A surface that mixes greasy side chains and an exposed strand edge with lysines and arginines poses a chemical problem: a binder must cover the nonpolar parts without leaving the polar groups beside them stranded. The target here, an autophagy-related protein from a flowering plant, presented such a surface to a nanobody.

Target sequence: MAKSYFKQENDLEKRKAEAARIREKYTDRIPVIVEKAENSDIPSIDKKKYLVPADLTVGQFVYVIRKRIKLSPEKAIFIFVDNVLPPTGAIMSAIYEEKKDEDGFLYVSYSGENTFGW

Starting nanobody: EVQLVESGGGLVQAGGSLRLFCAASGFTFSNYVMAWLRQAPGKRREWVAYIDSSGRTDYADSVRDRFTISRDNAKNTVSLQMNSLKPEDTAIYFCAADDSGYVGWPGDVARFDHWGQGTQVTVSS

Here is the predicted structure of the unmutated complex.
């Protein structure tokens, strides 16, 4: 089922055009869509569109997401790409090249649980 | 054609406050992400704060809770309220503009296409 509000609000042609424009203008960045996983109690994020430096690790990315949702230090957060939890040491640009959507965006969901799609 | 002109800089004692202003012209101001960056002597330019076209803000950790960025789309201005100033806040402060609309990463100064000439802020101890 469609689980992305960004995809629901923007047709494929529009998303492709935007991602292409962003990649052309910002060659050292990747366009990432960040959304909360369904049925998670974790706080909602205020913005979904991110320009992520190509050399950022997953761990560095998660740190910034924690800050934006103001997650308490004792609470866990997990991010998922294609329902898979990437290693914290993985490079975001490598994940982008392998897992980007047909529209050119990398879709990331986050949850307070380490299992997605139960 | 795009012009950004900063003002409001000056000399202030530690613990004091200043308000910076940036007057913008030559573009559709309401569509742009606006930011403040700063550069201390001998240091790299660093990101301070930005505000997107919908009014959402973000701040560098070193200034969070002390600085407040705001925009006035009717007057085409961006301001930076700086409270509880410290000597380490001494720098040239630049207004900058970017049309992407995306959340940037702390320290990512290369994304901005347009810059003002800067205004000096000096905080004495």
């Amino acid at each position: 089922m469609a689980k992305s509000y960004f995809k629901q609000e923007n047709d494929l042609e529009k998303r492709k055009a935007e991602a292409a424009r962003i990649r052309e203008k910002y060659t050292d960045r990747i366009p990432v869509i960040v959304e909360k996983a369904e049925n998670s109690d974790i706080p909602s994020i205020d913005k979904k569109k991110y320009l992520v430096p190509a050399d950022l690790t997953v761990g560095q990315f998660v740190y910034v997401i924690r800050k934006r949702i103001k997650l308490s230090p004792e609470k866990a957060i997990f991010i998922f790409v294609d329902n898979v939890l990437p290693p914290t040491g993985a490079i975001m640009s490598a994940i982008y090249e392998e897992k980007k959507d047909e529209d050119g965006f990398l879709y990331v969901s986050y949850s307070g649980e380490n299992t997605f799609g139960w | 054609e795009v012009q950004l002109v900063e003002s409001g800089g000056g000399l202030v004692q530690a613990g004091g406050s200043l308000r910076l202003f940036c007057a913008a012209s030559g573009f559709t101001f309401s569509n742009y992400v606006m930011a403040w960056l700063r550069q201390a002597p001998g240091k790299r330019r660093e990101w301070v704060a930005y505000i997107d076209s919908s009014g959402r803000t973000d701040y560098a950790d070193s200034v969070r809770d002390r600085f407040t960025i705001s925009r006035d789309n009717a007057k085409n201005t961006v301001s930076l309220q700086m409270n509880s100033l410290k000597p380490e806040d001494t720098a040239i402060y630049f207004c900058a503009a970017d049309d992407s609309g995306y959340v940037g990463w702390p320290g990512d100064v290369a994304r901005f296409d347009h810059w003002g000439q800067g205004t000096q802020v000096t905080v004495s101890s």

Residues are numbered sequentially along each chain, not by an antibody scheme. All structures and effects on binding described here came from computational prediction, and none from an experiment.

The first design made the substitution V103→A in the binder's CDR3 loop. V103 rested against target K47, Y50 and R68, and its backbone formed hydrogen bonds with that of K49 and L51. Predicted binding was essentially unchanged, and the starting nanobody remained the running best. Alanine still touched K47 and Y50, although the R68 contact and backbone bonds were no longer seen. Valine's extra methyl groups apparently added little in this setting.

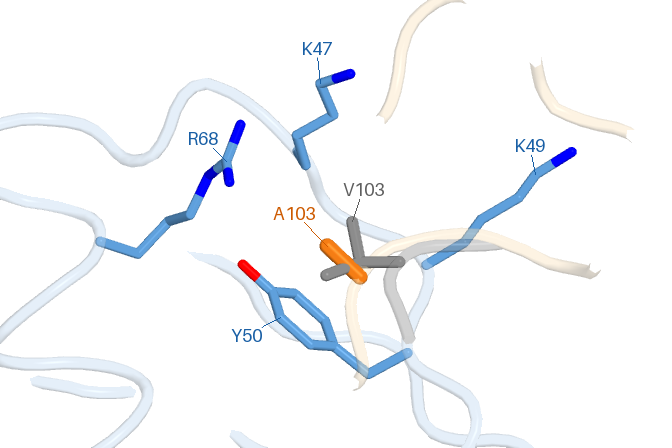
V103→A is shown with the old side chain in gray, the new one in orange, and target K47, K49, Y50 and R68 in blue. Dashes in these pictures mark polar contacts in a single prediction; the text follows the consensus of the predictions, so the two can differ.

Next came D52→N + S100→K. In CDR2, D52 formed a salt bridge with target K47, while S100 in CDR3 lay against target Y26. The pair was predicted to bind more weakly and was dropped. No reliable binding pose emerged. Removing an acid and adding a base may have been unfavorable beside so many positive target residues, but the two effects could not be separated.

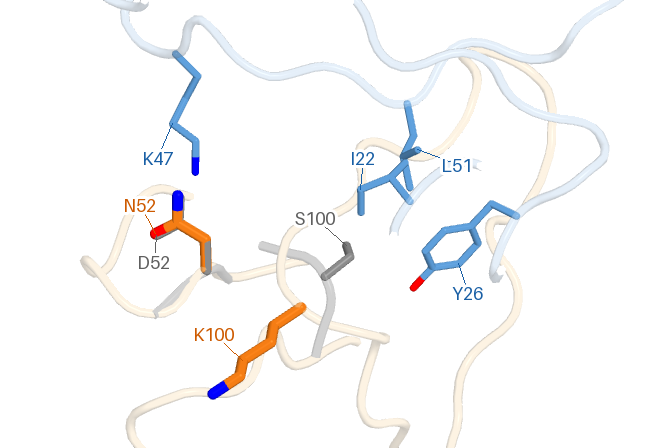
D52→N + S100→K is overlaid on the earlier pose, near target I22, Y26, K47 and L51.

R56→F replaced a CDR2 arginine that leaned on target K47. This design was predicted to bind more tightly and became the running best. The nanobody shifted, placing F56 against target K67 and R68. Binder D52 gained a salt bridge with R68, and binder S54 gained a hydrogen bond to target D46 and contact with K47. A neutral ring can lie along the carbon stems of basic side chains without repelling their tips, which probably helped, as may the new polar contacts.

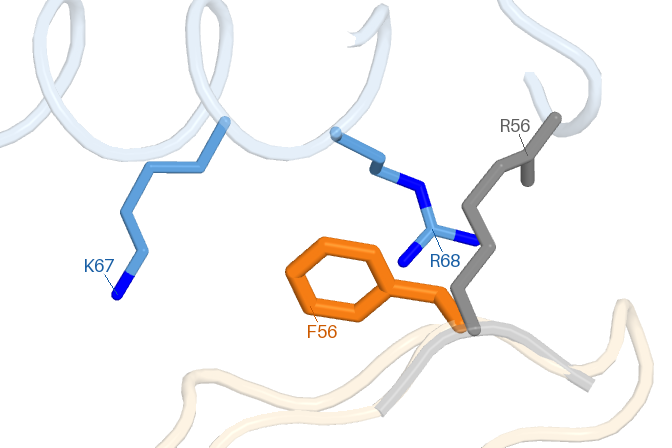
R56→F appears beside target K67 and R68, with the old binder superposed on the new pose.

With F56 in place, W105→Y altered a CDR3 residue that covered a hydrophobic patch of target V52, P53, L56, F61 and V64. The prediction was for tighter binding, so Y105 was carried forward too. Tyrosine touched only P53, L56 and V64, so the contacts alone did not explain the gain. Perhaps the smaller ring fitted the patch with less strain on the loop.

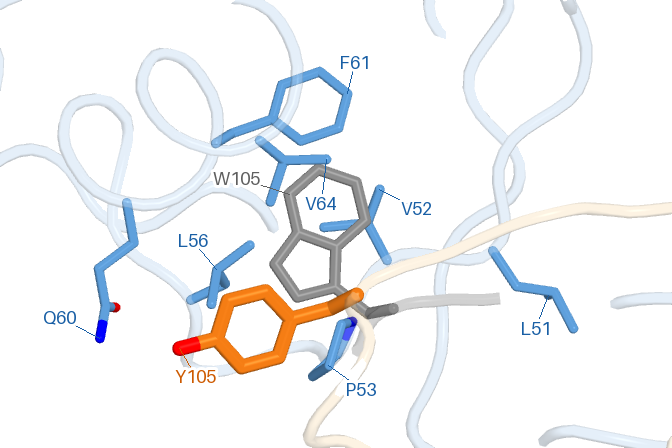
W105→Y is shown among target V52, P53, L56, F61 and V64.

G104→L + Y105→E changed that tyrosine and the neighboring glycine, which only grazed target Y50, L51 and V64. Binding was predicted to be far weaker, and neither substitution was kept. L104 reached L51, but E105 retained only P53 from the hydrophobic patch. Binder D108 lost contact with P53, and binder R111 came close to the similarly charged target R29. A carboxylate on a greasy surface was a plausible cost, though losing glycine's flexibility could also have mattered.

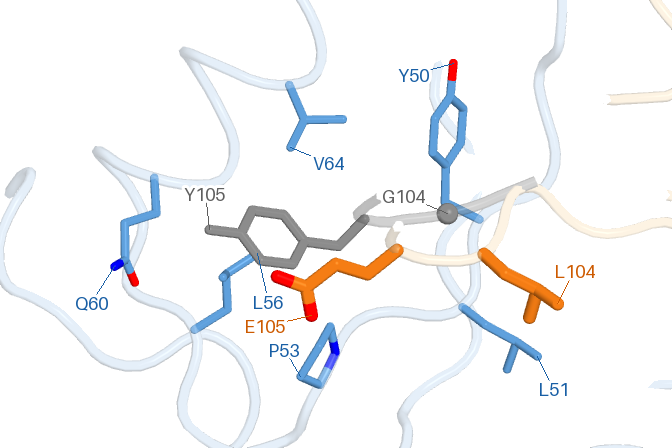
G104→L + Y105→E is drawn with target Y50, L51, P53, L56 and V64.

Y105→R changed only the ring that sat on target P53, L56 and V64. This design was predicted to bind much more weakly than the running best, and it could not be placed on the target with confidence. Together with the glutamate variant, it suggested that this patch preferred an uncharged aromatic group to a charge of either sign.

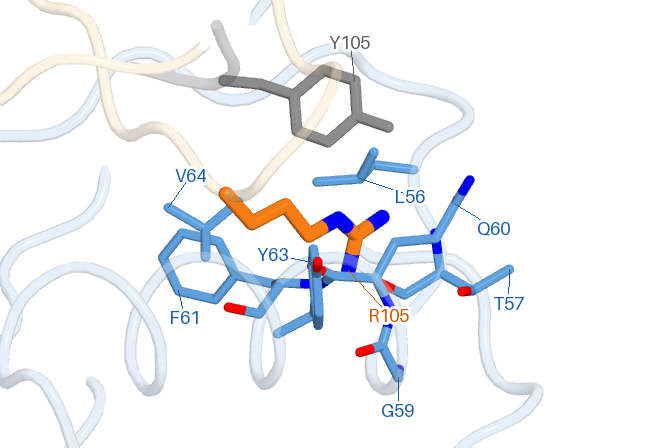
Y105→R is overlaid on the earlier pose, near target L56, Q60, F61 and V64.

In S100→F + V103→W, aromatic rings replaced the serine beside target Y26 and the valine paired with the target strand at K49 and L51. Far weaker binding was predicted, with no dependable pose. Backbone pairing requires two chains to approach closely, so added bulk may have held the loop away, although either ring could have been responsible.

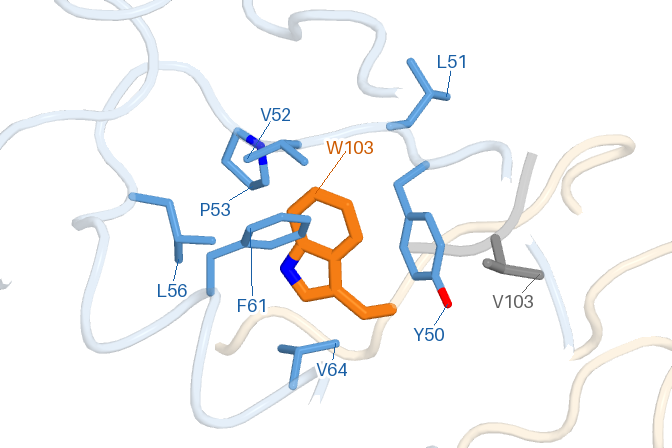
V103→W is laid onto the earlier pose, alongside target Y50, L51, V52, F61 and V64.

P106→I replaced a CDR3 proline that merely brushed target V64. The model predicted much weaker binding, and proline stayed. Isoleucine found no consistent partner on the target, and binder S54 lost its contact with target K47. Because proline restricts the backbone, its likely role was to shape the loop: a residue can matter while touching very little.

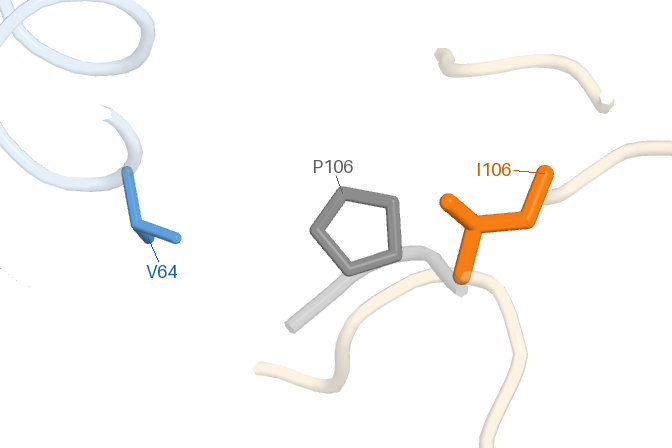
P106→I is shown next to target V64.

The substitution Y102→K changed a CDR3 tyrosine that hydrogen-bonded to target E18 and nestled among I22, K49, Y50, L51 and F105. The design was predicted to bind more weakly and was set aside. It adopted a different pose, with K102 touching target P53 and making a backbone hydrogen bond to R29. Lysine presumably could not replace a ring that filled a largely nonpolar pocket while offering a hydroxyl to the acid beside it.

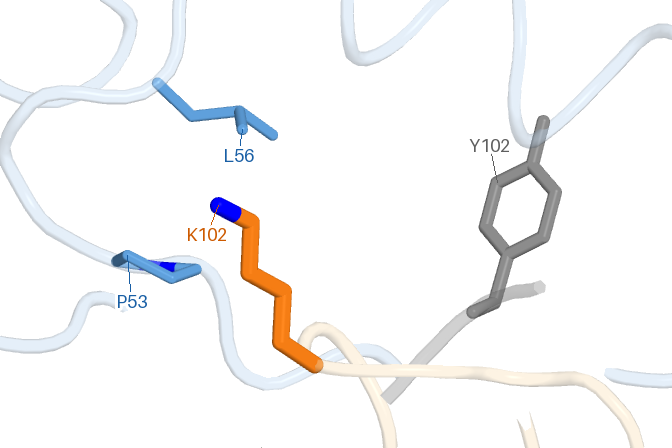
Y102→K appears with target P53 and L56, the old binder superposed on the new pose.

V103→A + G104→R changed adjacent residues along the target strand, where valine touched K47, Y50 and R68 and glycine made glancing contact with Y50, L51 and V64. This design was predicted to bind far more tightly and became the running best, retaining F56 and Y105. A103 kept the backbone bonds to target K49 and L51, while R104 lay across Y26 and L51, despite the nearby positive charge of target R29.

Elsewhere, the backbone of binder G101 gained a hydrogen bond to target K47, and binder D108 settled against R29. Binder R111 left L51 and hydrogen-bonded to the backbone of target K25. Arginine's long stem may have supplied packing while alanine let the loop settle, but this comparison alone could not divide the credit.

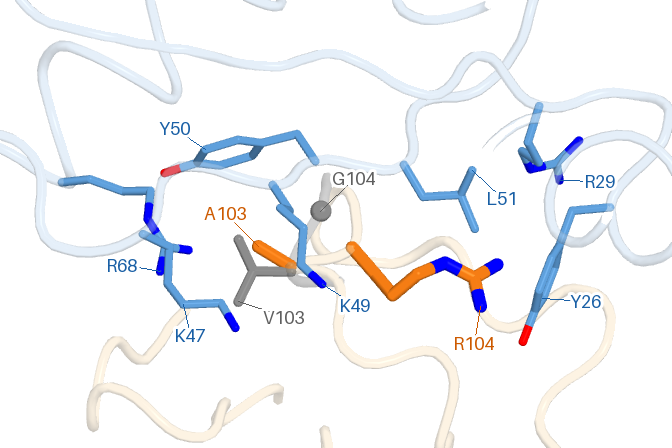
V103→A + G104→R is shown with target Y26, R29, K47, K49, Y50 and L51.

From that design came S100→V + A110→T, both in CDR3. S100 rested on target Y26, and A110 lightly touched Y26 and R29. The pair was predicted to bind much more weakly and was discarded. V100 contacted target I22, K25 and Y26, and T110 hydrogen-bonded to R29. However, packing was lost between binder S54 and target D46 and between binder D108 and R29, and binder R104 no longer sat near R29. The added contacts may have come at the price of disturbing the wider fit.

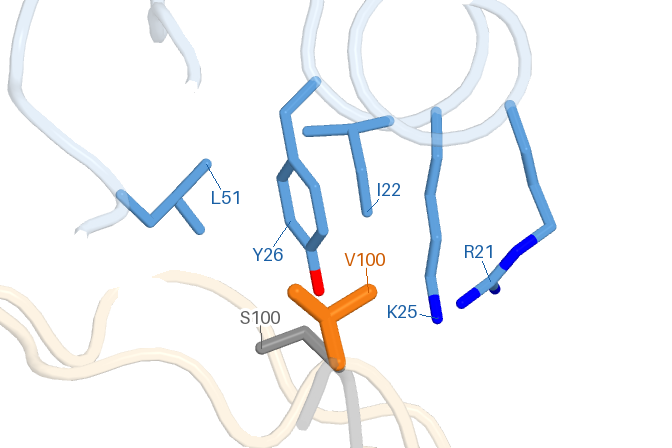
S100→V is drawn among target R21, I22, K25, Y26 and L51.

D98→V + S100→H altered two CDR3 partners of target Y26, the aspartate that hydrogen-bonded to it and the serine that lay against it. Predicted binding was far weaker, and the pose was uncertain. Valine could not supply aspartate's side-chain hydrogen bond, and histidine may have crowded the site; either could have contributed.

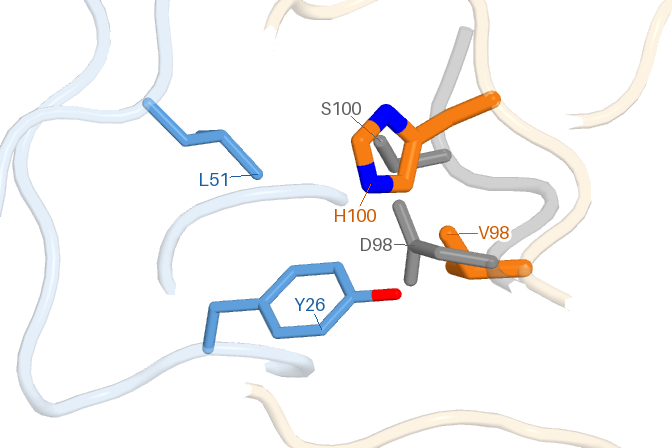
D98→V + S100→H is shown near target Y26 and L51.

A103→D + D108→E changed the alanine against target K47 and Y50, along with a CDR3 aspartate that touched target P53 and formed a salt bridge with R29. This design was also expected to bind much more weakly, and it gave no trustworthy pose. Nearby lysines evidently did not guarantee a welcome for an acid. D103 may have lost too much water against the strand, or the longer E108 may have misaligned the salt bridge.

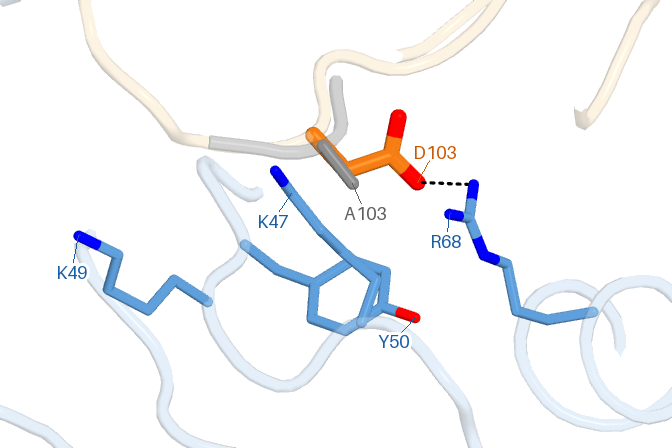
A103→D appears beside target K47, K49, Y50 and R68.

D108→Y changed the same partner of target R29 and P53 on its own. The prediction was for far weaker binding, leaving the running best as it was. Without a reliable pose the cause remained an inference, but tyrosine removed the charge that complemented R29 and demanded more room.

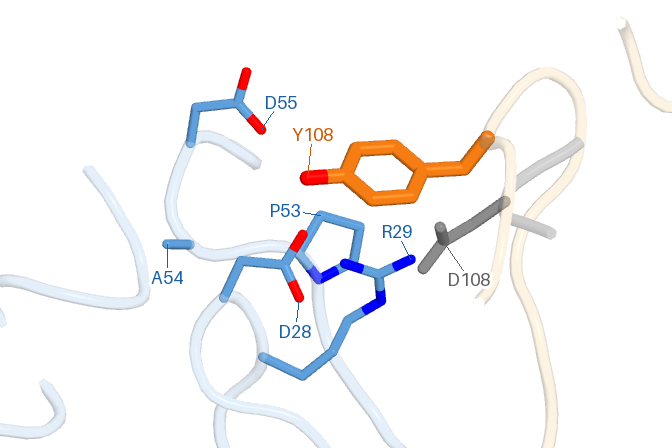
D108→Y is shown with target D28, R29, P53, A54 and D55.

S53→T + Y102→L combined a substitution in CDR2, where serine hydrogen-bonded to target K47, with one at the tyrosine in the pocket by target E18. Much weaker binding was predicted. The nanobody sat differently, with T53 making no stable contact and L102 only skimming target R29, L51, P53 and L56. Both replacements of Y102 thus came with a changed pose, consistent with an anchoring role, although T53 may have shared the blame here.

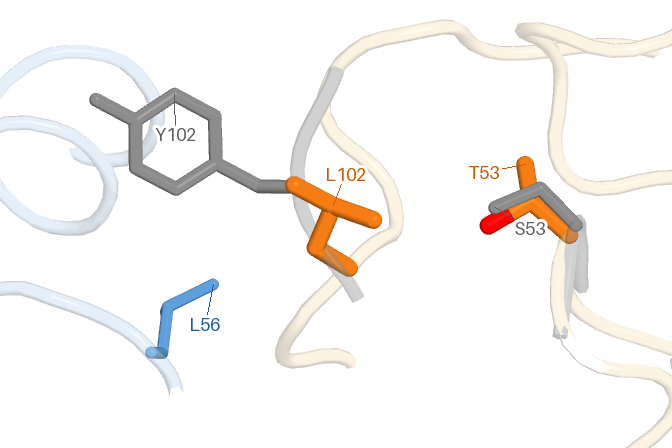
S53→T + Y102→L is drawn with target L56, the old binder superposed on the new pose.

A103→V restored the original valine where alanine touched target K47 and Y50 and paired with the backbone of K49 and L51. The design was predicted to bind more weakly, so alanine stayed. Valine kept the backbone bonds and regained target R68, but binder S54 lost its packing on D46 and K47, and binder G101 lost its hydrogen bond to K47. Alanine and valine had been interchangeable in the starting nanobody, so the advantage of the smaller residue appeared to depend on the other substitutions.

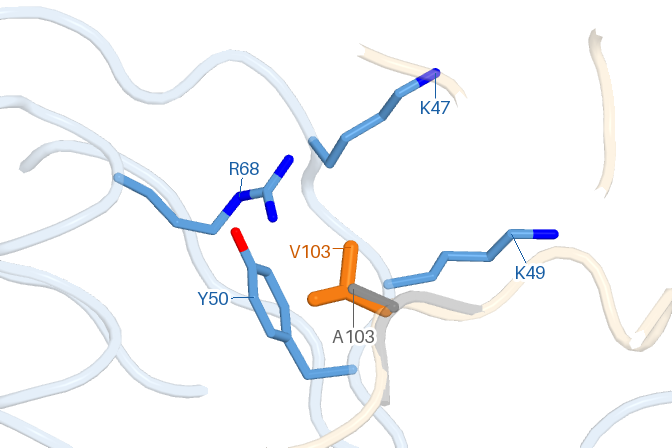
A103→V is shown beside target K47, K49, Y50 and R68.

The best design overall carried R56→F + V103→A + G104→R + W105→Y. It had a confidently modelled interface and was predicted to bind far more tightly than the starting nanobody.

Final sequence: EVQLVESGGGLVQAGGSLRLFCAASGFTFSNYVMAWLRQAPGKRREWVAYIDSSGFTDYADSVRDRFTISRDNAKNTVSLQMNSLKPEDTAIYFCAADDSGYARYPGDVARFDHWGQGTQVTVSS

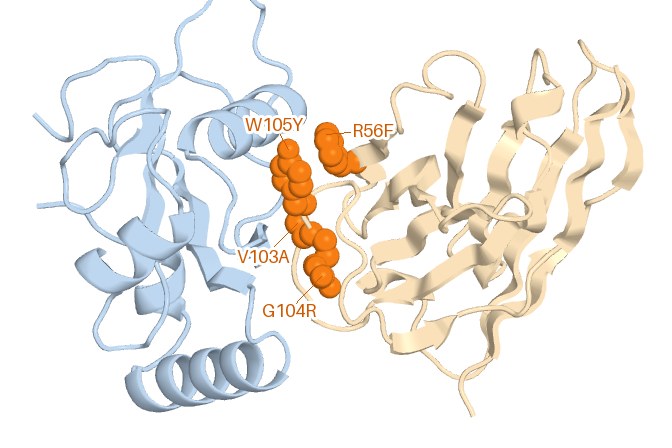
The whole final complex shows the target in pale blue and the binder in pale orange, with side chains that differ from the start as orange spheres.

For this target, the predictions favored a CDR3 that paired its backbone with the target strand at K49 and L51 and placed an aromatic residue on either side. Binder Y102 filled the pocket by target I22, L51 and F105 while hydrogen-bonding to E18, and binder Y105 covered target P53, L56 and V64. Between them, the preferred combination was a small alanine at 103 and a long arginine at 104, with P106 probably holding the loop's shape. In CDR2, a neutral ring at 56 suited target K67 and R68.

Around this core, binder aspartates met the target's basic residues: D52 with R68, D58 with K67, D99 and D113 with K25, and D108 with R29. The predictions disfavored replacing Y102, P106 or D108 and putting a charge at 105. Designs with anything larger than serine at 100, or with tryptophan or aspartate at 103, also fared worse, though each carried a second substitution. Extra contacts alone were no assurance of tighter predicted binding, and the fit of the whole loop appeared to matter more.